Scientist: The target is a gamma-glutamylcyclotransferase family protein from an unclassified Rhizorhapis.

Its sequence is: MTDPDLLFVYGSLRRSSDHPMAATLASGADYVGTATTQGALYRIDWYPGLVRTDDPGSVVNGDLFHLHSPENLLPLLDDYEECTNRFPQPHEYRREVTMVRCNGMNLSAWAYYYNHPVTSDMTLIWHNV

The starting design is a 63-residue minibinder: MKEYREKQIKKLINKMGIVVEMIAYVYEQAKKNPDKKEKLIELIEKLFKFLIELQEELIELLQ

Co-folded model of the target and the binder:
């Protein structure tokens, strides 16, 4: 299997979110649990962005979902994240495979990564919930 | 700043289209899952409320 059927979310798609898209995700997925991924989380304006980092101790908290039909839901999520061909490049986010830790296991999952350089007006989020 | 406002208008129109796609997706989930139908209809209502909020924001930008 080359592509995972798991999705790691750290912002408006998290299970605790009131955003209607989080409920839409949940309608087509099973919640696996809370998870972590190695990376850094920055505040971009009023929303978070996940970036890759060299610090192995830098971790980001999130939720892990098992998607019932990734081929049906991922295109909708990609549109929501504005990273499809409907939107001009460079896109603000890109979807990549990453390793997550969940329930004592290391798993491959999709995640949306911030796709612009981090600038000085963005702040590191040390403790996301 | 006309270029910035036009960019924001186009972004809102695209987002409204995406919300309509979310509604369609949730409608199909409600059809497949009759035991969850009432809760999924509540989600559709929530998505329509979000769509109205986007419409209001768009009208402000057009004025």
């Amino acid at each position: 299997m080359t592509d995972p059927d798991l999705l790691f979310v750290y912002g408006s798609l998290r299970r605790s979110s009131d955003h209607p898209m989080a409920a839409t995700l949940a309608s087509g997925a099973d919640y696996v649990g809370t998870a972590t991924t190695q990376g850094a989380l920055y505040r971009i304006d009023w929303y978070p962005g996940l970036v890759r980092t060299d610090d192995p101790g830098s971790v980001v908290n999130g939720d892990l979902f098992h998607l019932h039909s990734p081929e049906n839901l991922l295109p909708l999520l990609d549109d929501y994240e504005e990273c499809t061909n409907r939107f001009p490049q460079p896109h603000e986010y890109r979807r990549e495979v990453t390793m997550v830790r969940c329930n004592g296991m290391n798993l491959s999952a999709w995640a949306y990564y911030y796709n612009h350089p981090v600038t000085s007006d963005m702040t590191l989020i040390w403790h996301n919930v | 700043m006309k270029e910035y406002r036009e960019k924001q208008i186009k972004k809102l129109i695209n987002k409204m289209g995406i919300v309509v796609e979310m509604i369609a997706y949730v409608y199909e989930q409600a059809k497949k899952n009759p035991d969850k139908k009432e809760k999924l209809i509540e989600l559709i209502e929530k998505l329509f409320k979000f769509l109205i909020e986007l419409q209001e924001e768009l009208i402000e930008l057009l004025q």

What is the site like?

Colleague: It is mostly helical. The target's Pro20, Met21, Ala23, Thr24, Ser27 and Gly28 form an uncharged surface alongside Leu73 and Leu76. Further along lie Asp79 and a loop carrying Arg86 and Phe87. Every structure and binding change here comes from a model's assessment of the interface, not from measurement.

The binder's first helix lays Ile18, Met22, Tyr25, Val26 and Gln29 along the site, while its Glu21 pairs with target Arg86. Its second helix contributes Leu43, Leu47 and Phe50. Each step modifies the best design so far, the incumbent, and is compared with it.

Scientist: What do Asn14Gly and Leu43Phe do?

Colleague: Predicted affinity is about the same, so the start remains the incumbent. Glycine gives up the asparagine's contact with target Phe87. The larger phenylalanine keeps target Ala23 and reaches Ala26 and Ser27, while binder Val26 shifts from target Thr24 to Ser27. Gains and losses may cancel, or each may matter little.

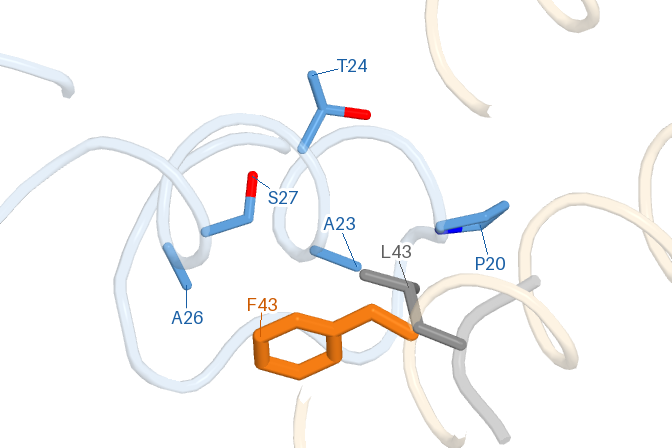
Leu43Phe beside target Ala23, Ala26 and Ser27, with the old side chain gray, the new one orange and target residues blue. Each close-up shows one of several predicted models, with close polar atoms joined by dashes; the discussion ignores those that don't recur across predictions.

Scientist: And Asn14Tyr with Tyr25Asn?

Colleague: That is a poorer predicted binder. Binder Asn14 rests on target Phe87, and the ring at 25 covers target Gly28, Leu73 and Leu76. The model cannot place the variant reliably, so its contacts are unknown, but a small polar asparagine is plausibly a poor partner for those leucines.

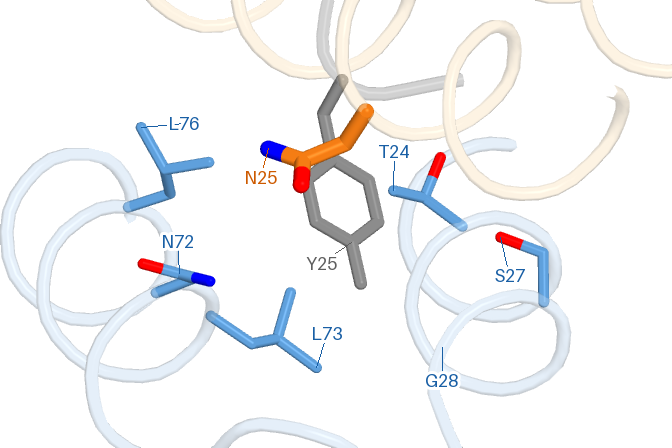
Tyr25Asn near target Gly28, Leu73 and Leu76.

Scientist: How about Lys11Asp, Lys46Leu and Phe50Trp?

Colleague: They come out level in the prediction and are not kept. Position 11 loses a glancing contact with target Glu82, leucine at 46 settles against target Pro20, and tryptophan covers target His19 and Pro20 just as phenylalanine does. Extra nonpolar surface here brings no evident net benefit.

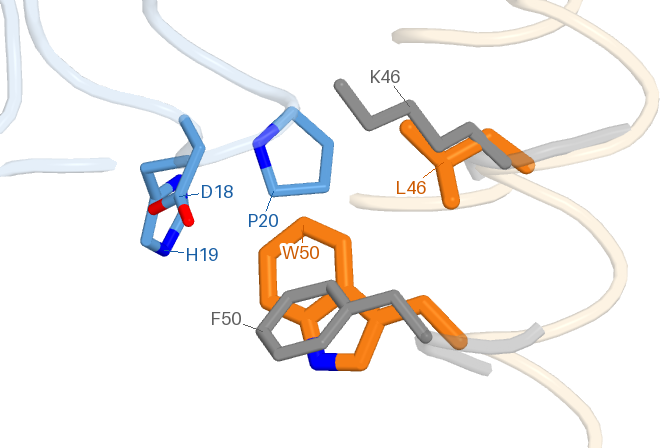
Phe50Trp and Lys46Leu by target His19 and Pro20.

Scientist: What if Glu21Tyr accompanies Leu43Phe?

Colleague: Predicted affinity is lower, and the binding arrangement is uncertain. Tyrosine cannot reproduce the glutamate's salt bridge to target Arg86. Since Leu43Phe, next to target Ala23, is tolerated in the first step, the unreplaced charge pair is the likelier cause.

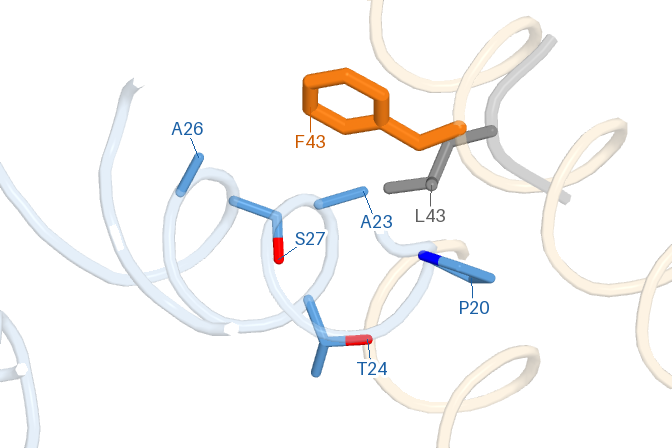
Leu43Phe with target Ala23, Thr24 and Ser27.

Scientist: Where do Lys11Val and Ile18Lys leave the design?

Colleague: It is less likely to bind, by the model, which finds no dependable fit. Binder Lys11 only grazes target Glu82, whereas Ile18 lies against target Asp79 and Phe87. Lysine might seem suited to the aspartate, but the result suggests that nonpolar packing beside the aromatic ring matters more.

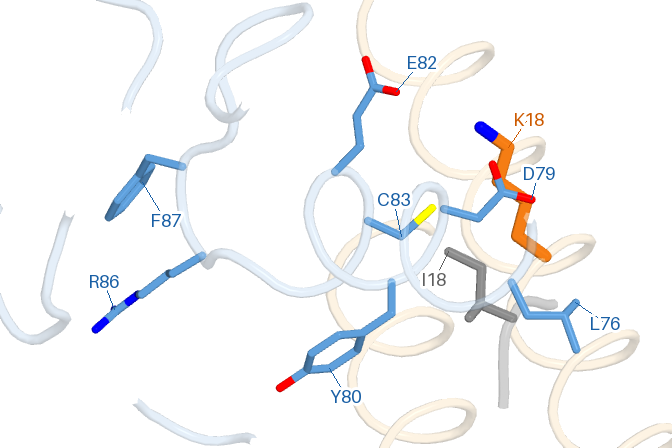
Ile18Lys among target Asp79, Arg86 and Phe87.

Scientist: Take Ile18Val, Met22Lys and Leu43Arg together.

Colleague: They come out behind in the prediction, with no trustworthy geometry. Valine shortens the side chain facing target Phe87. Lysine puts a charge where methionine meets target Met21, Thr24, Leu76 and Tyr80, and arginine puts another by target Ala23. Burying unpaired charges is generally costly, though no single substitution can be blamed.

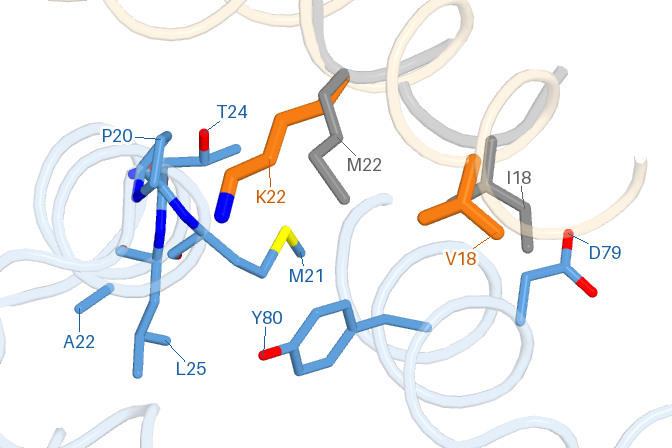
Met22Lys and Ile18Val, overlaid on the earlier design's pose, near target Met21, Thr24, Asp79 and Tyr80.

Scientist: What about Leu43Arg with Lys46Leu?

Colleague: This variant is a poorer predicted binder, and its placement is unresolved. Lys46Leu, beside target Pro20, has already appeared without net harm, so suspicion falls on the arginine. The methyl group of target Ala23 accommodates leucine or phenylalanine but offers a charge nothing to pair with.

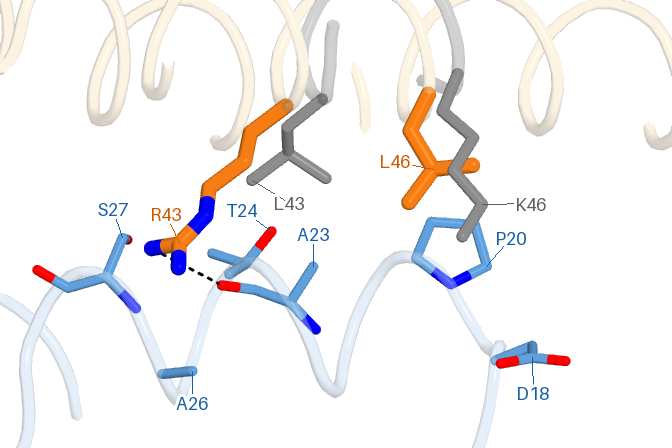
Leu43Arg and Lys46Leu alongside target Pro20 and Ala23.

Scientist: How do Lys15Ile, Glu21Gln and Phe50Leu fare?

Colleague: They give lower predicted affinity and no reliable structure for the complex. Binder Lys15 has no lasting contact to lose. Glutamine removes the charge paired with target Arg86, and leucine replaces the ring over target His19 and Pro20. Either loss could contribute.

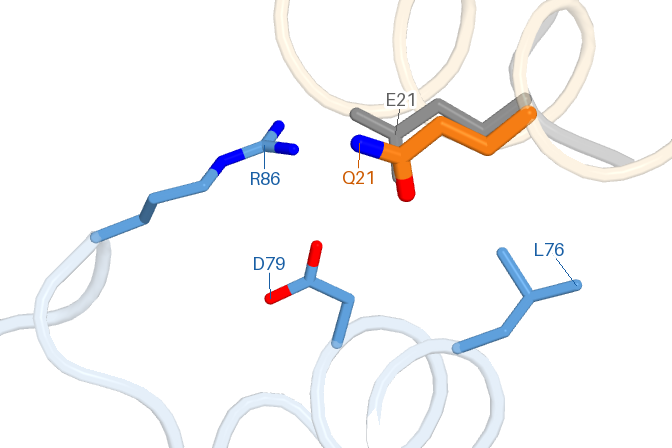
Glu21Gln near target Leu76, Asp79 and Arg86.

Scientist: And Lys15Met, Gln29His and Phe50Ala?

Colleague: By the model, that design is less likely to bind. Alanine strips away most of the side chain covering target His19 and Pro20, while histidine puts a rigid ring where flexible glutamine meets target Ser27. The new contacts cannot be read with confidence, so the cause stays open.

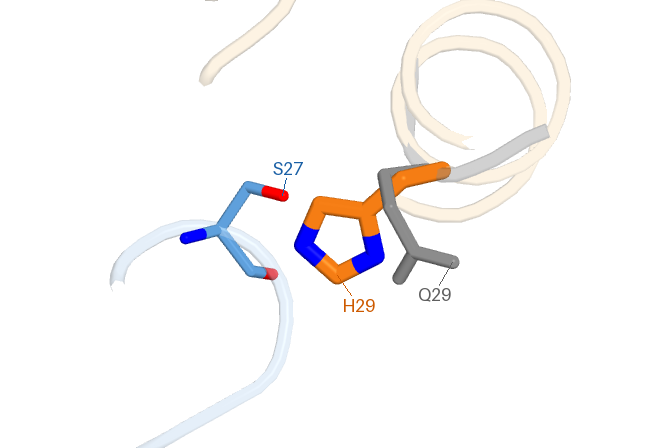
Gln29His, superimposed on the earlier design's pose, beside target Ser27.

Scientist: What happens with Met22Ile and Leu47His?

Colleague: The result is a far better predicted binder and becomes the incumbent. Leucine at 47 touches only target Pro20; histidine keeps that contact, reaches Met21 and hydrogen-bonds to Thr24. Isoleucine at 22 retains target Met21 but gives up Thr24, Leu76 and Tyr80. Binder Leu43 gains target Pro20 and Thr24, while binder Tyr25 and Phe50 ease off target Gly28 and Pro20, respectively.

Perhaps the shorter isoleucine makes room for the second helix to settle and give the threonine's hydroxyl a partner. The substitutions arrive together, so neither gets sole credit.

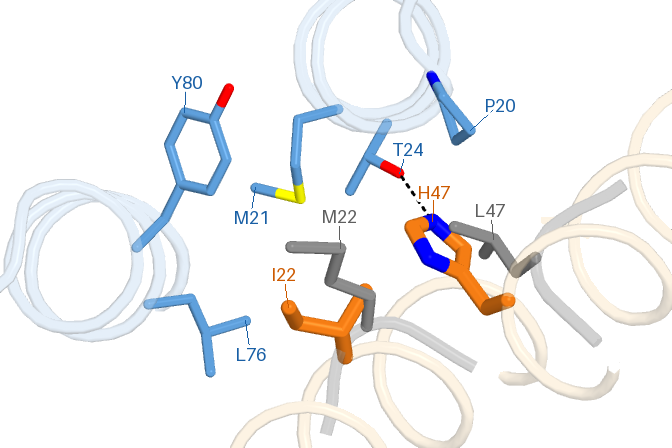
Met22Ile and Leu47His around target Pro20, Met21 and Thr24.

Scientist: From there, what do Glu21Asp, Leu40Gln and His47Arg do?

Colleague: Predicted affinity is far lower, and the model no longer settles on a fit. Arginine is longer than histidine and charged, so it may not preserve the hydrogen bond to target Thr24. Aspartate also shortens the reach toward target Arg86. Binder Leu40 only brushes target Ser27, though a polar replacement could disturb the binder's own packing.

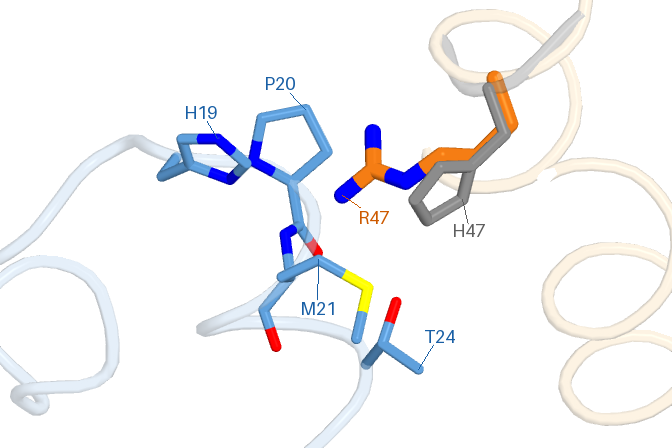
His47Arg, laid onto the earlier design's pose, by target Pro20, Met21 and Thr24.

Scientist: How does Lys15Gln with Tyr25Phe compare?

Colleague: It is about as likely to bind, by the model, so the incumbent stays. Glutamine loses a faint contact with target Glu82. Phenylalanine keeps target Thr24, Asn72, Leu73 and Leu76 and adds Gly28, while binder Asn14 comes against target Arg86. The tyrosine's hydroxyl appears dispensable when the ring remains.

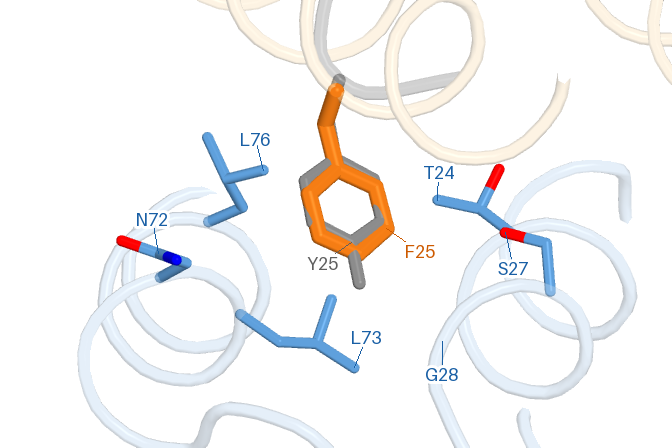
Tyr25Phe facing target Thr24, Gly28, Asn72, Leu73 and Leu76.

Scientist: What of Lys15Met, Leu40Val and Lys46Leu?

Colleague: That step comes out far behind in the prediction. Methionine reaches target Tyr80 and Glu82, position 46 keeps target Pro20, and binder Asn14 and Phe50 gain packing. However, binder positions 29 and 40 lose target Ser27, Val26 loses target Thr24, and Leu43 loses target Pro20. Gains at the edges apparently fail to offset a loosened hold on this target helix.

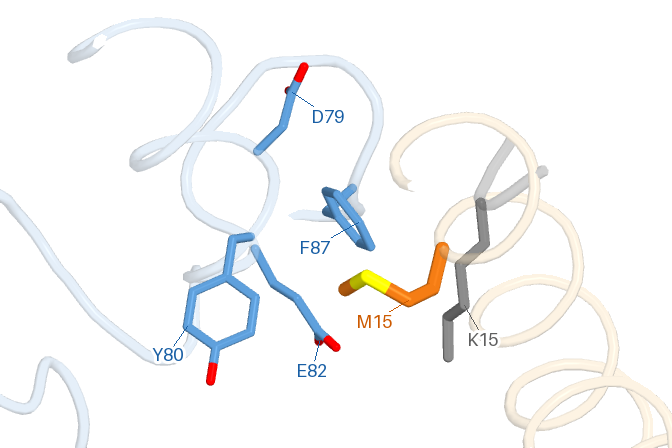
Lys15Met next to target Tyr80 and Glu82.

Scientist: Suppose the substitutions are Asn14Asp, Glu21Gln and Lys46Tyr.

Colleague: They make a much poorer predicted binder. Position 14 loses its light touch on target Arg86, and glutamine merely skims target Leu76, Asp79 and Arg86, without the salt bridge. Tyrosine, like lysine, rests on target Pro20. Leaving the arginine without a charged partner is a plausible cause.

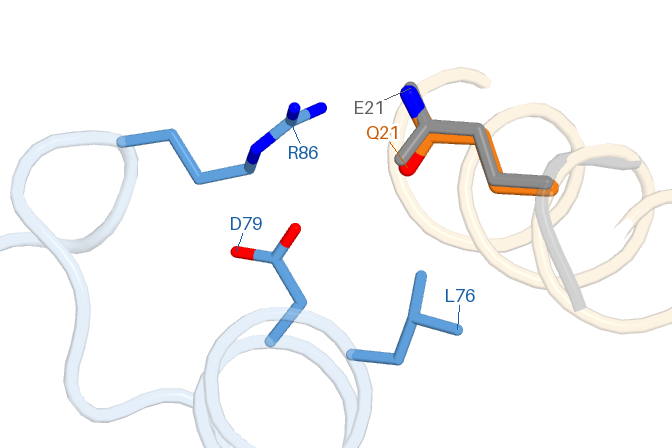
Glu21Gln with target Leu76, Asp79 and Arg86.

Scientist: And Ile18Arg, Gln29Met and Leu43Phe?

Colleague: The model finds binding far less likely and gives no convincing placement. Arginine, like lysine earlier, puts a charge where isoleucine meets target Asp79 and Phe87. Methionine removes the amide beside target Ser27. Binder Leu43 now fits against target Pro20, Ala23 and Thr24, so the previously tolerated phenylalanine may have less room.

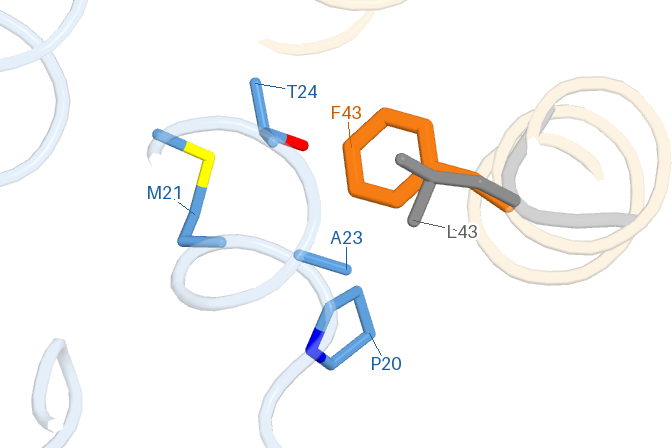
Leu43Phe, overlaid on the earlier design's pose, near target Pro20, Ala23 and Thr24.

Scientist: What comes of Tyr25Lys with Lys46Tyr?

Colleague: Much lower predicted affinity, with the new contacts uncertain. Lysine replaces the ring spanning target Thr24, Asn72, Leu73 and Leu76. Alongside the asparagine and phenylalanine results, this suggests that the patch favors an aromatic side chain. Lys46Tyr, by target Pro20, appears only in losing variants and may share the blame.

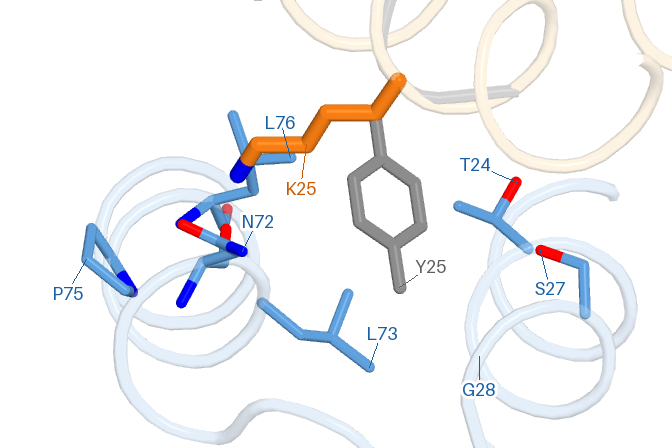
Tyr25Lys, placed on the earlier design's pose, beside target Thr24, Leu73 and Leu76.

Scientist: How about Lys15Ile, Glu21Arg and Ile22Arg?

Colleague: They fall far behind in the prediction, without a well-defined complex. Binder Lys15 is peripheral, but the others are central. One arginine turns the salt-bridge partner of target Arg86 into a like charge, and the other replaces nonpolar packing against target Met21. Both could be costly.

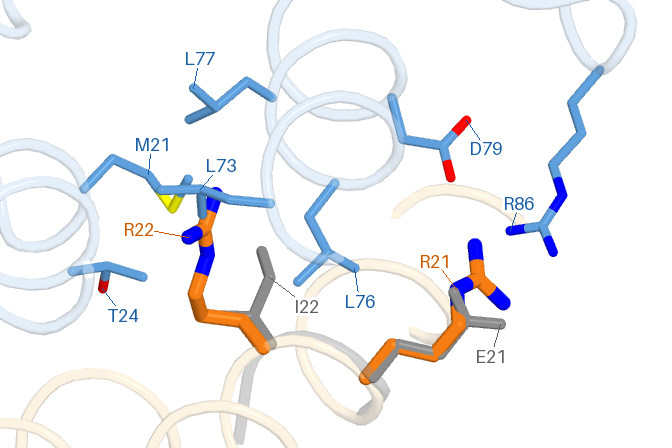
Ile22Arg and Glu21Arg, superimposed on the earlier design's pose, among target Met21, Leu76, Asp79 and Arg86.

Scientist: What do Gly17Glu, Glu21Lys and Tyr25Phe give?

Colleague: A better predicted binder, which becomes the incumbent. Where glycine makes no stable contact, glutamate at 17 takes over the salt bridge to target Arg86, and binder Asn14 adds a hydrogen bond to that arginine. Lysine at 21 lies along target Leu76 and removes the negative charge near target Asp79, although its own charge is close to Arg86. Phenylalanine covers target Thr24, Gly28, Leu73 and Leu76, letting go of Asn72.

Tyr25Phe is part of an earlier neutral step, so the rearranged charges are the likelier source of the gain. Position 21 can apparently give up its acid when another residue partners the arginine.

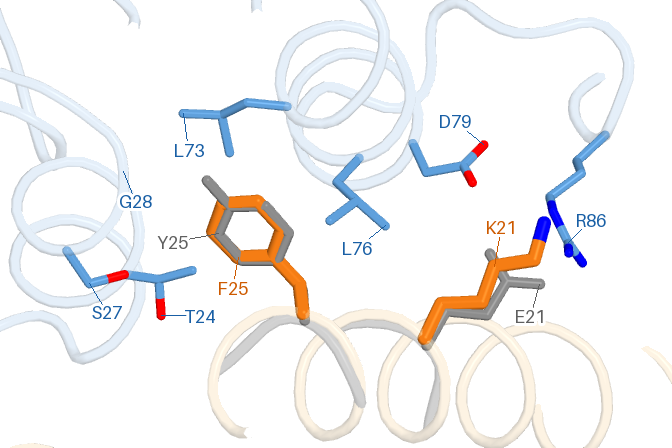
Tyr25Phe and Glu21Lys near target Leu73, Leu76, Asp79 and Arg86.

Scientist: And Glu17Val, Ile22Arg and Leu40Tyr?

Colleague: That variant is far less likely to bind, by the model, and cannot be positioned with confidence. Valine removes the salt bridge to target Arg86, arginine again brings charge toward target Met21, and tyrosine adds bulk near target Ser27. The first two echo earlier losses, but their effects cannot be separated.

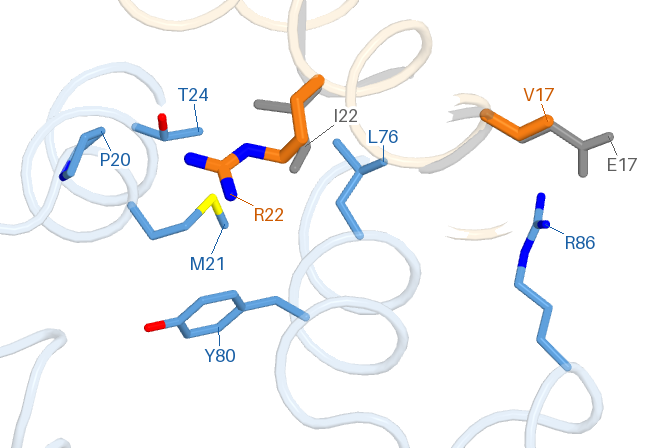
Ile22Arg and Glu17Val, laid onto the earlier design's pose, with target Met21, Leu76 and Arg86.

Scientist: Which design is best overall?

Colleague: The one carrying Gly17Glu, Glu21Lys, Met22Ile, Tyr25Phe and Leu47His. It is a far better predicted binder than the start, with a confidently modelled interface.

Its sequence is: MKEYREKQIKKLINKMEIVVKIIAFVYEQAKKNPDKKEKLIELIEKHFKFLIELQEELIELLQ

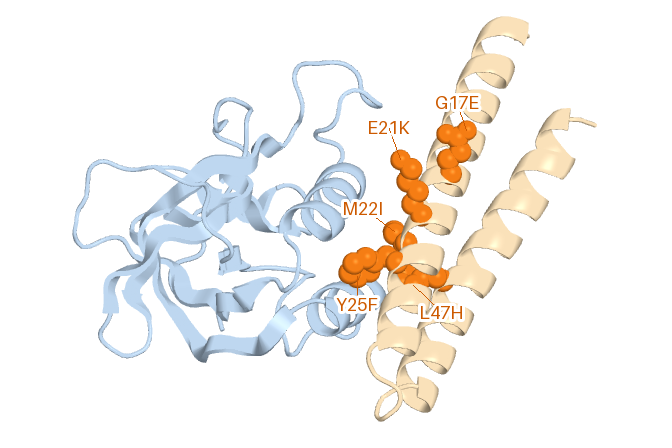
The whole final complex, with the target pale blue, the binder pale orange and side chains that differ from the start as orange spheres.

Scientist: So what does this target want from a binder?

Colleague: The predictions favor a nonpolar core with well-placed polar partners. On the binder's first helix, that means isoleucine at 18 against target Phe87, a compact hydrophobic residue at 22 against target Met21, and an aromatic ring at 25 over target Leu73 and Leu76. Binder Val26 and Gln29 maintain contact with target Thr24 and Ser27. On the second helix, Leu43 covers target Pro20, Ala23 and Thr24, while His47 hydrogen-bonds to that threonine. Target Arg86 is best served by glutamate at 17, supported by asparagine at 14, with lysine at 21 lying along target Leu76.

The predictions disfavor designs that put positive charge at binder positions 18, 22, 25, 43 or 47, remove the ring at 25, leave target Arg86 without an acidic partner, or trade central packing for contacts at the rim.